# Designing a minibinder for UPF0102 protein KGQ60_00550

The target is UPF0102 protein KGQ60_00550 from Planctomycetota bacterium, or possibly one domain of it.

Target sequence: MKPWIDRRLHRRYPDRLIDESLGNYGERLAAIFLKRKGYFILEQSFRTRSGEIDIVAVWRKRTVVFVEVKTWQSVLENDGGPADRVDEKKQRKITHTAMVYMKQHRLLGTPGRADVIQIILEDSDGCLSIRHFENAFPAVGSYQMLY

Starting binder sequence: PEEIRIRIVIDDDTVSPEPEDDSKVEIRASLPRRSDDDDDVIVPFWVRTGDGEFIFVFVKIKDDPPPKNLSATVRLDDDDVKAELTAE

Computed backbone of the complex, before any changes:
């Protein structure tokens, strides 16, 4: 593991704003990260009565990508591992909310996928780790209808 | 290669892409927004013909008194989607 790489990543991203919650900061960083990878951000904080999606983006002009951002501030070294898993209840909420988005925008049948972005902030200034897990979980229940 | 002609109607408060030939073309518009780099307006939308797939396209419109109507030609192929603006 190379901790100096994490510090270099932090230098390329803006600092947390005064009064910005950890979650909001993480979502802002994730959006910047995705734009730099060539994603087009369609929407942030898409909410329905039954769930929310942190970021909705487009990849390669054809795929709608629904992104869950998980942000951690490390106080102690704890080997929780990458947050590449979303529990089954959360998976169902994200899938349902994604279907609502696709229906509202009349995009049913367009390719879609669910991604996770993990952001870890160290308390000792300048350290930032961003990991992007593409297609992080399969459709649960009706997700196949998005194809 | 398939070309789709789209009229972008610009009013004081709105920017709306519309197909010029409506029988075969569907458009699903997103809200316009400003470009990060300049004052230009980005008009994002999805377009398809017939039973085809939706393709995501965005058009960048100069925010220096644009004409009320712009014609955009969207060229669709497997690897590249381009939109060209023509003032009317």
């Amino acid at each position: 593991m190379k901790p100096w790489i994490d510090r270099r990543l932090h230098r390329r991203y803006p600092d947390r704003l005064i009064d910005e919650s950890l979650g909001n900061y993480g979502e802002r960083l994730a959006a910047i990260f995705l734009k730099r990878k060539g994603y087009f951000i369609l929407e942030q904080s898409f909410r329905t009565r039954s769930g929310e999606i942190d970021i909705v983006a487009v990849w390669r002009k054809r795929t709608v990508v629904f992104v869950e951002v998980k942000t951690w501030q490390s106080v102690l070294e704890n080997d929780g591992g990458p947050a590449d898993r979303v529990d089954e209840k959360k998976q169902r909420k994200i899938t349902h909310t994604a279907m609502v988005y696709m229906k509202q925008h009349r995009l049913l049948g367009t390719p879609g996928r669910a991604d996770v972005i993990q952001i870890i902030l160290e308390d000792s200034d300048g350290c930032l780790s961003i990991r992007h897990f593409e297609n992080a979980f399969p459709a649960v229940g009706s997700y196949q209808m998005l194809y | 290669p398939e070309e789709i002609r789209i009229r972008i109607v610009i009013d004081d408060d709105t920017v709306s892409p519309e197909p010029e030939d409506d029988s075969k073309v569907e458009i699903r518009a997103s809200l316009p927004r400003r470009s990060d780099d300049d004052d230009d307006v980005i008009v994002p939308f999805w377009v398809r013909t017939g039973d085809g797939e939706f393709i995501f396209v965005f058009v960048k419109i100069k925010d220096d008194p644009p004409p009320k109507n712009l014609s955009a030609t969207v060229r669709l192929d497997d690897d590249d989607v381009k939109a060209e603006l023509t003032a009317e």

Every structure and every change in binding described here is a computed prediction, not a measurement.

## Round 1: alanine 29 to serine, leucine 31 to glutamine, valine 81 to threonine

The binder's Ala29 and Leu31 make no lasting target contact, while Val81 rests against the target's Lys61 and hydrogen-bonds to it through the backbone. What do more polar replacements do?

Prediction: The variant ranks better and becomes the working design, carrying all three forward. Thr81 still lies against Lys61 without the hydrogen bond, and Ser29 and Gln31 stay clear of the target. The contacts do not explain the gain.

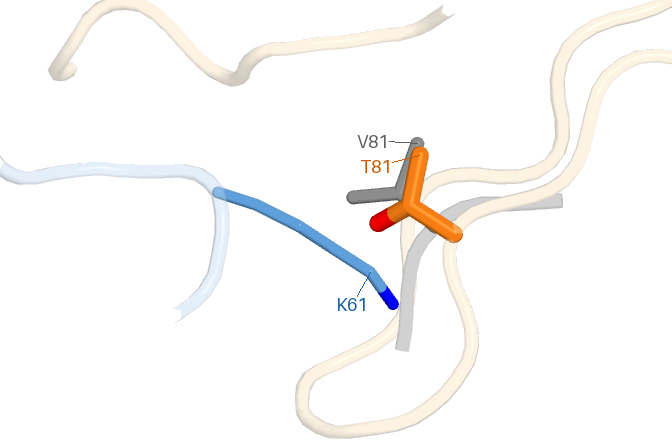
Valine 81 to threonine beside target Lys61, with the old side chain gray, the new one orange and the target blue. Dashes in these pictures mark polar contacts in a single prediction; the discussion ignores those that don't recur across predictions.

## Round 2: isoleucine 27 to tyrosine, arginine 33 to lysine, isoleucine 42 to threonine

Binder Arg33 leans on target Phe40 and hydrogen-bonds to the backbone of target Ile41. The binder's Ile42 grazes Phe40, and its Ile27 has no steady partner on the target. How do these replacements fare?

Prediction: They rank far worse, with no reliable binding arrangement. Lysine keeps the charge but may lack arginine's reach, though any of the three could be responsible.

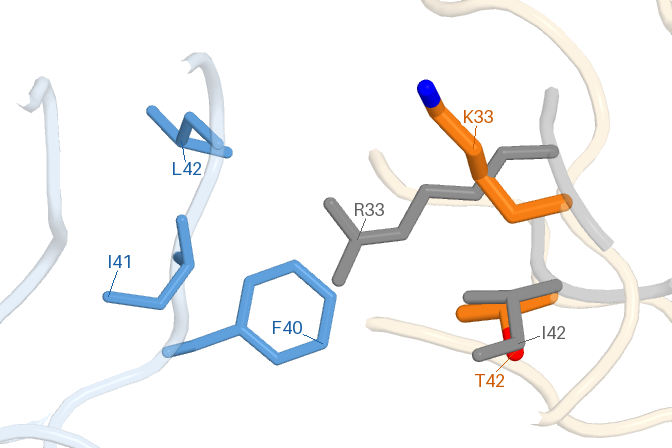
Arginine 33 to lysine and isoleucine 42 to threonine, with target Phe40, Ile41 and Leu42.

## Round 3: phenylalanine 54 to leucine, phenylalanine 56 to serine, phenylalanine 58 to glutamate

Binder Phe56 nestles against the target's Phe40, Leu42, Val58 and Lys61, forming a backbone hydrogen bond with Lys61. Binder Phe58 also meets Phe40, while Phe54 brushes target Lys61, Arg62 and Thr110. What follows from replacing these rings?

Prediction: The effect is strongly negative, and the binder's placement becomes uncertain. Serine and glutamate probably cover the hydrophobic patch poorly.

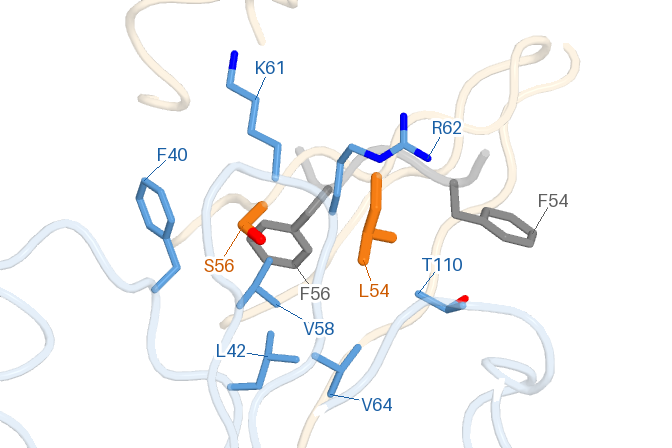
Phenylalanine 56 to serine and phenylalanine 54 to leucine, with target residues including Phe40, Val58 and Lys61.

## Round 4: arginine 28 to aspartate, tryptophan 46 to glutamine, phenylalanine 56 to tryptophan

Binder Arg28 lies against target Arg106 and hydrogen-bonds to its backbone despite their like charges. Binder Trp46 spans target Val58, Arg62, Val64, Leu107 and Thr110, near the patch under Phe56. What happens when all three change?

Prediction: Affinity is expected to fall sharply, and no dependable complex emerges. Losing Trp46's broad surface or crowding position 56 may outweigh any attraction between Asp28 and Arg106.

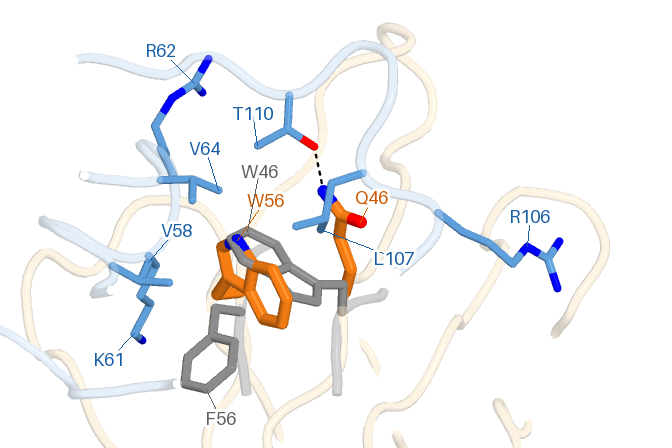
Phenylalanine 56 to tryptophan and tryptophan 46 to glutamine, with target residues including Val58, Val64 and Leu107.

## Round 5: arginine 33 to valine, isoleucine 55 to tryptophan, phenylalanine 58 to proline

The binder's Arg33 and Phe58 both touch target Phe40, and its Ile55 sits against target Arg62. Where does this combination rank?

Prediction: It ranks lower. The new side chains keep those partners, and binder Pro44 gains contact with target Leu42. However, Val33 cannot make arginine's hydrogen bond to target Ile41, and proline may distort its strand; either could contribute.

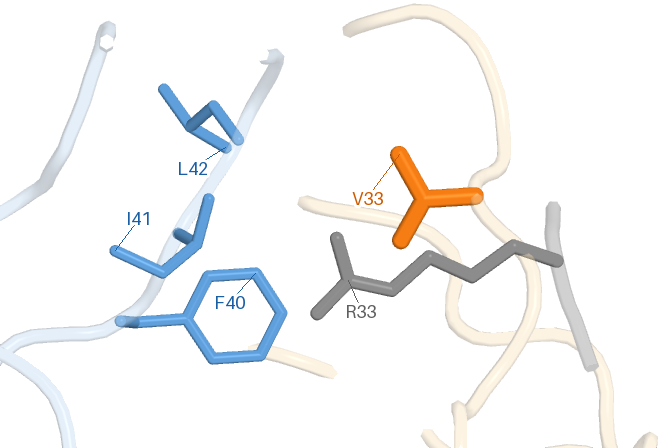
Arginine 33 to valine, with target Phe40, Ile41 and Leu42.

## Round 6: isoleucine 55 to valine

Binder Ile55 rests on target Arg62. What does trimming it by one carbon do?

Prediction: The ranking is about level, and Ile55 stays. Val55 only skims target Lys61 and Arg62, suggesting that snug contact here contributes little.

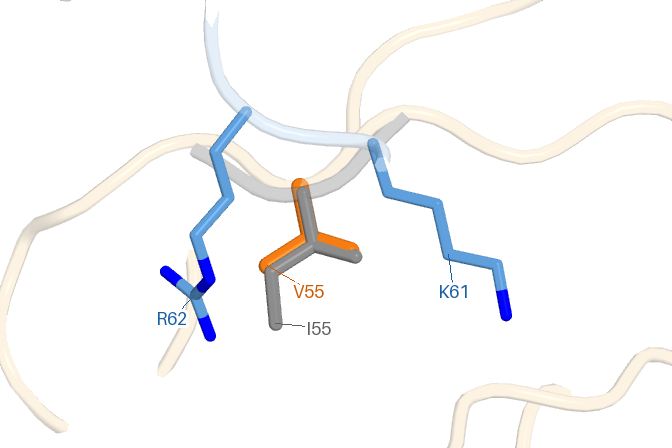
Isoleucine 55 to valine, with target Lys61 and Arg62.

## Round 7: isoleucine 27 to phenylalanine

Ile27 lies in a binder strand, without steady target contact. How does an aromatic replacement fare?

Prediction: The effect is negative. Phe27 gains no target partner, so the cost may lie in fitting a ring into the binder's own fold.

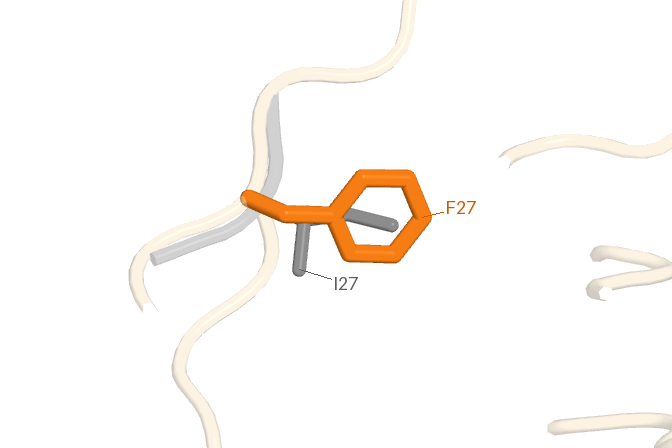
Isoleucine 27 to phenylalanine, with no target residue close enough to draw.

## Round 8: arginine 75 to threonine

Binder Arg75, also in a strand, has no persistent contact with the target. Does its charge matter?

Prediction: Affinity is expected to stay much the same, and Arg75 is kept. Thr75 is equally unengaged, so the charge appears dispensable in this design.

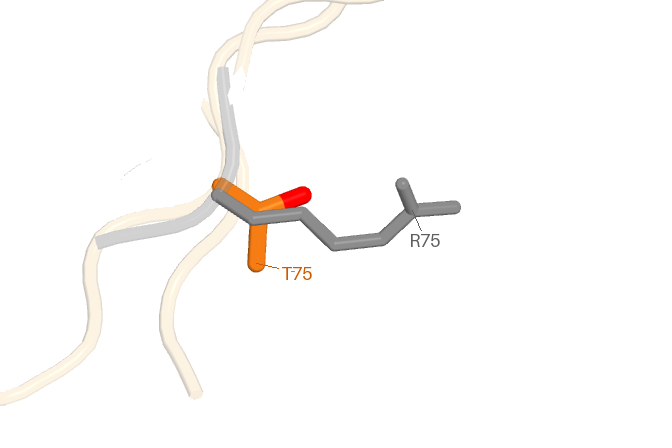
Arginine 75 to threonine, with no target residue within drawing range.

## Round 9: isoleucine 55 to tyrosine

What if a ring takes over binder Ile55's place against target Arg62?

Prediction: This ranks worse. Tyr55 still meets Arg62, while binder Phe54 gains a backbone hydrogen bond to Arg62 and closer contact with target Thr110. Those additions do not explain the loss, but since valine is tolerated and tryptophan appears in a lower-ranked variant, bulk may be unwelcome.

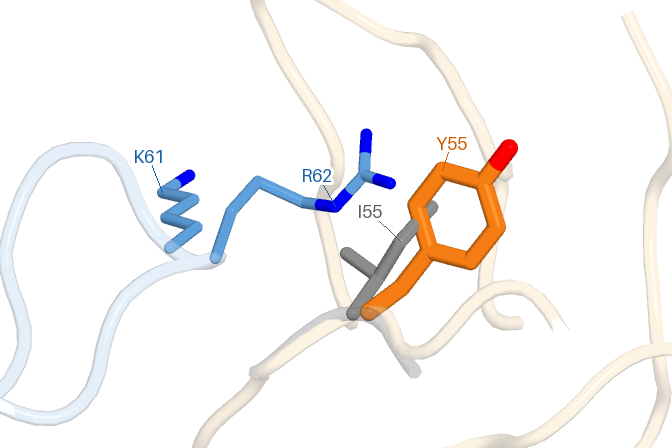
Isoleucine 55 to tyrosine, with target Lys61 and Arg62.

## Round 10: isoleucine 27 to lysine

Binder Ile27 holds no steady contact with the target. What does a positive charge do here?

Prediction: The variant ranks far lower and cannot be placed on the target with confidence. Given phenylalanine's result too, isoleucine's branched, hydrophobic shape may support the binder's fold.

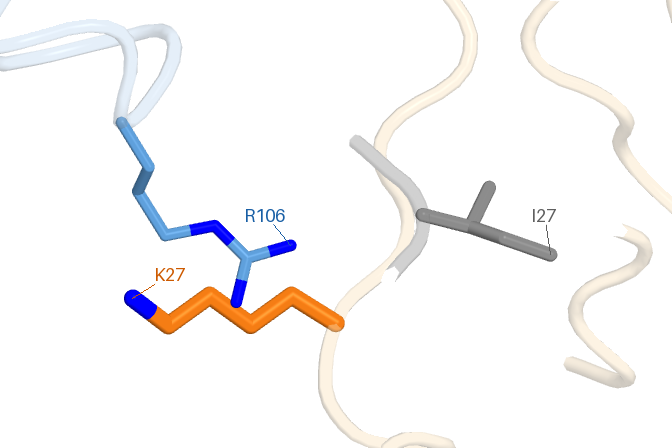
Isoleucine 27 to lysine, overlaid on the earlier design's pose, with target Arg106.

## Round 11: arginine 33 to glutamate

Binder Arg33 touches target Phe40 and hydrogen-bonds to the Ile41 backbone. What comes of reversing its charge?

Prediction: The replacement is expected to reduce affinity greatly, leaving no trustworthy binding mode. Glutamate cannot donate that hydrogen bond, and nearby aspartates in its own loop may repel it.

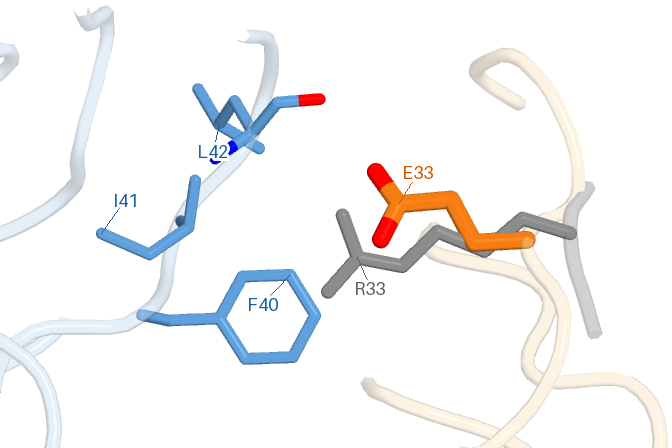
Arginine 33 to glutamate, overlaid on the earlier design's pose, with target Phe40, Ile41 and Leu42.

## Round 12: phenylalanine 54 to tyrosine, isoleucine 55 to glutamine, aspartate 79 to glutamate

Binder Phe54 lightly touches target Lys61, Arg62 and Thr110, Ile55 rests on Arg62, and Asp79 grazes Lys61. How do these replacements suit this positively charged stretch?

Prediction: The effect is roughly neutral, and none is adopted. Gln55 lies against Lys61 and Arg62 and hydrogen-bonds to Lys61, as does the backbone of binder Arg75. Glu79 forms a salt bridge with target Arg60, while Tyr54 remains peripheral. The new polar bonds may merely repay the cost of displacing water.

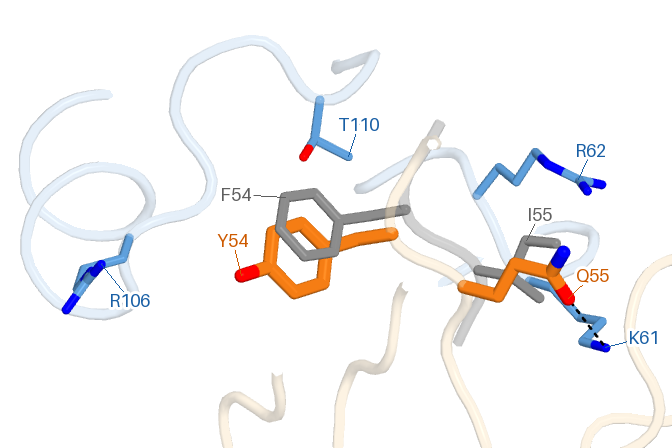
Isoleucine 55 to glutamine and phenylalanine 54 to tyrosine, with target Lys61, Arg62, Arg106 and Thr110.

## Round 13: arginine 28 to histidine, aspartate 36 to glycine, phenylalanine 56 to glutamate

Binder Arg28 engages target Arg106, Asp36 forms a salt bridge with target Lys35, and Phe56 covers the patch around target Phe40. What is their combined replacement likely to do?

Prediction: It ranks much worse, with no convincing complex. Glycine cannot form the salt bridge, and Glu56 would put a charge against hydrophobic residues, but their separate costs are unknown.

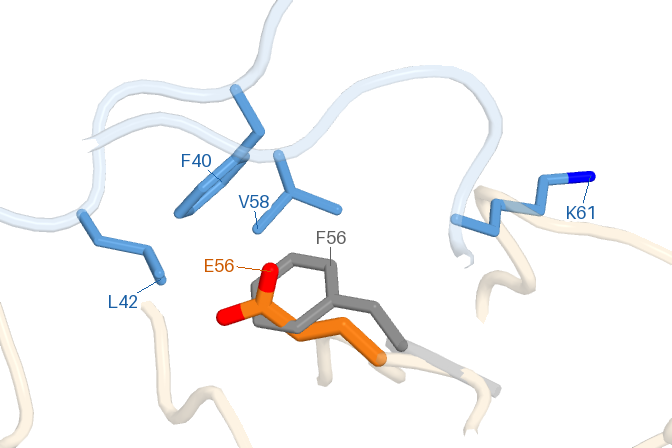
Phenylalanine 56 to glutamate, overlaid on the earlier design's pose, with target Phe40, Leu42, Val58 and Lys61.

## Round 14: arginine 33 to tryptophan

How does an aromatic side chain compare with binder Arg33 against target Phe40 and Ile41?

Prediction: The effect is heavily negative, and the binding position is unresolved. Tryptophan may be too bulky and rigid to follow arginine's path. Small, uncharged valine at least allows a defined complex in round 5.

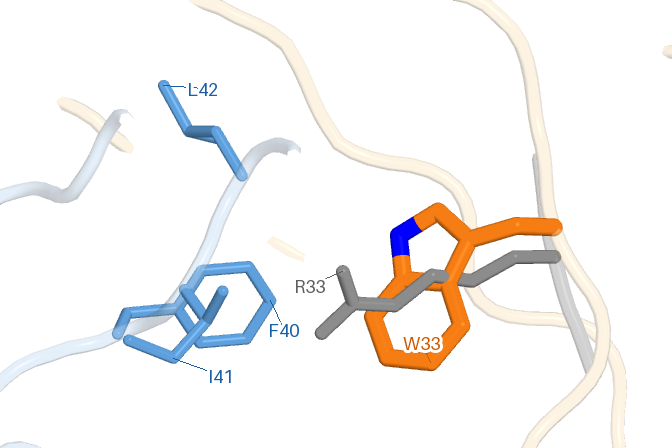
Arginine 33 to tryptophan, with target Phe40, Ile41 and Leu42.

## Round 15: proline 67 to asparagine

Pro67 sits in a binder loop with no lasting target contact. What does a more flexible residue do?

Prediction: The replacement is expected to enhance affinity greatly, and the variant becomes the working design. Asn67 stays away from the target. Elsewhere, the backbones of binder Arg75 and Leu76 gain hydrogen bonds to target Lys61 and Arg62 respectively, Ile55 settles against Lys61, and Trp46 leaves Arg62. A freer loop may let the following strand sit better, although that link is uncertain.

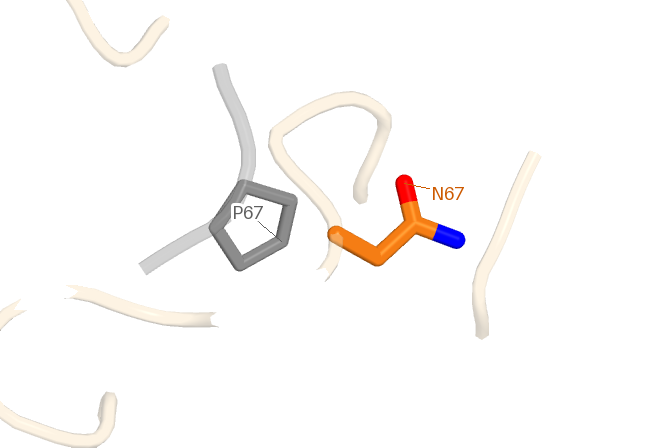
Proline 67 to asparagine, with the old binder overlaid on the new pose and no target residue near enough to draw.

## Round 16: phenylalanine 58 to proline

Binder Phe58 lies against target Phe40. What does proline do alone, in the design carrying Asn67?

Prediction: The variant ranks far lower. Pro58 still touches Phe40, but binder Pro44 shifts from Phe40 to target Leu42, Phe54 loses target Leu107, and Ile55 loses target Lys61. Binder Arg28 and Ser30 gain hydrogen bonds to the target's Arg106 backbone and His105. Proline lacks both an aromatic ring and a backbone NH, so it probably unsettles the strand and its packing.

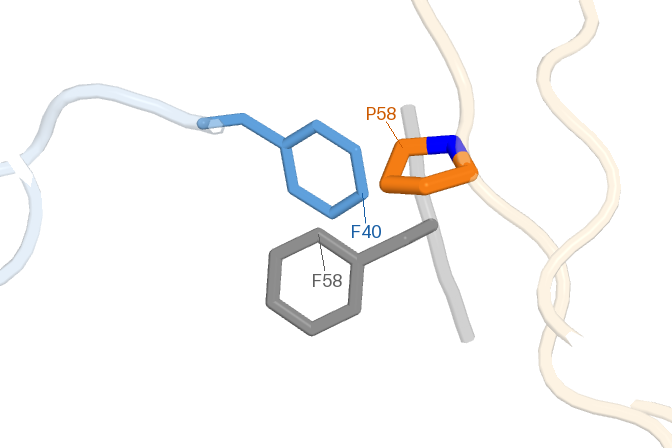
Phenylalanine 58 to proline, with target Phe40.

## Round 17: arginine 5 to leucine, glutamate 18 to valine, phenylalanine 58 to proline

Binder Arg5 and Glu18 have no steady target partners, whereas Phe58 meets target Phe40. How do these replacements act together?

Prediction: The effect is strongly negative. Leu5 and Val18 stay off the interface, and Pro58 touches Phe40. Binder Pro44 again moves to target Leu42 and Phe54 leaves target Leu107, while Arg75 loses its hydrogen bond to target Lys61. Round 16 suggests that proline alone could account for the drop.

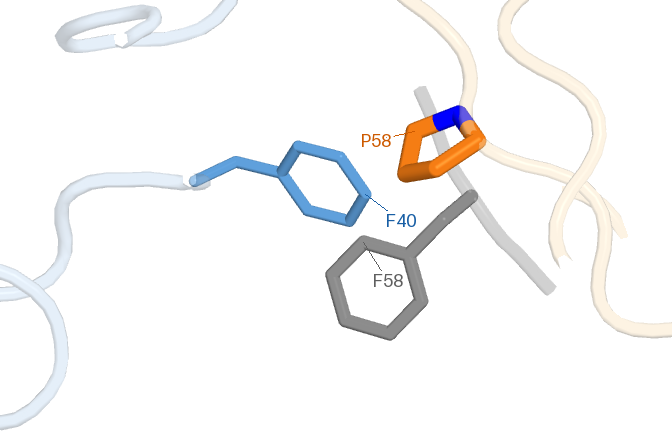
Phenylalanine 58 to proline beside target Phe40.

## Round 18: proline 44 to aspartate, phenylalanine 56 to tyrosine, arginine 75 to methionine

Binder Pro44 and Phe56 both press on target Phe40, and Arg75's backbone hydrogen-bonds to target Lys61. What do these replacements bring?

Prediction: They rank far worse, without a credible binding arrangement. A charge at 44 and a hydroxyl at 56 may both suit the hydrophobic patch poorly, though neither is tested alone.

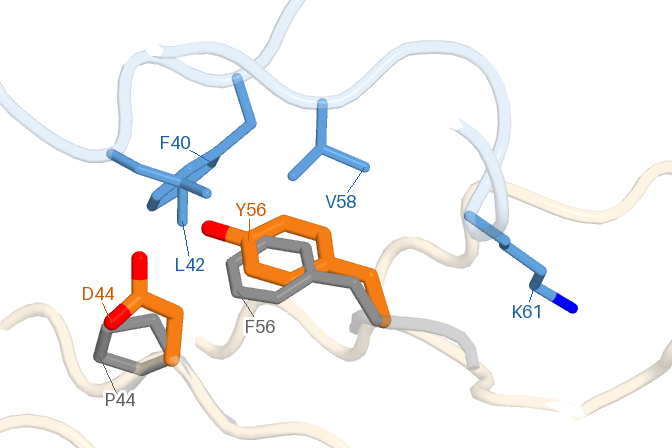
Phenylalanine 56 to tyrosine and proline 44 to aspartate, overlaid on the earlier design's pose, with target Phe40, Leu42, Val58 and Lys61.

## The resulting design

The best design is that of round 15, carrying Ser29, Gln31, Asn67 and Thr81. It ranks far better than the start, and its interface is predicted with confidence.

Final binder sequence: PEEIRIRIVIDDDTVSPEPEDDSKVEIRSSQPRRSDDDDDVIVPFWVRTGDGEFIFVFVKIKDDPPNKNLSATVRLDDDDTKAELTAE

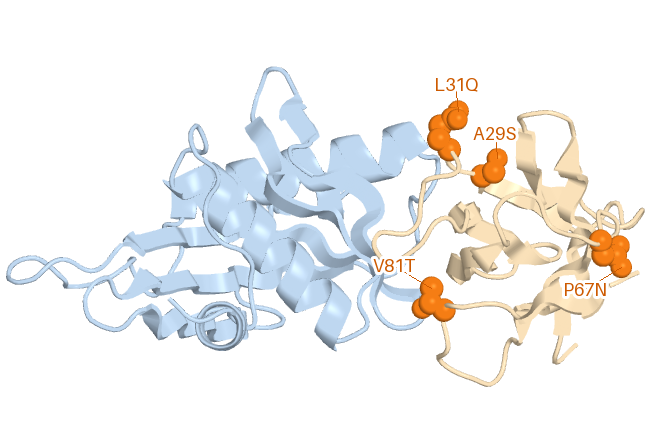
The whole final complex, with the target pale blue, the binder pale orange and side chains that differ from the start as orange spheres.

## What this target wants from a binder

The predictions favor hydrophobic cover over the target's Phe40, Leu42, Val58, Val64 and Leu107, supplied by binder Ile42, Pro44, Trp46, Phe54, Phe56 and Phe58. Every variant replacing Phe56 or Trp46 ranks far worse, though always with other changes present.

Around this patch, the modelled interface uses binder Arg33 to reach the target backbone at Ile41 and Leu42. Acidic side chains meet the target's positive charges: Asp36 pairs with Lys35, Asp78 with Lys61, and Asp79 with Arg60 and Arg62. The binder's backbone at 56, 75, 76 and 78 adds hydrogen bonds to Lys61 or Arg62.

Away from the target, the predictions favor isoleucine at binder position 27 and asparagine over proline at 67. They disfavor proline at 58, large rings at 55, glutamate or tryptophan at 33 and, less certainly, polar groups on the hydrophobic patch.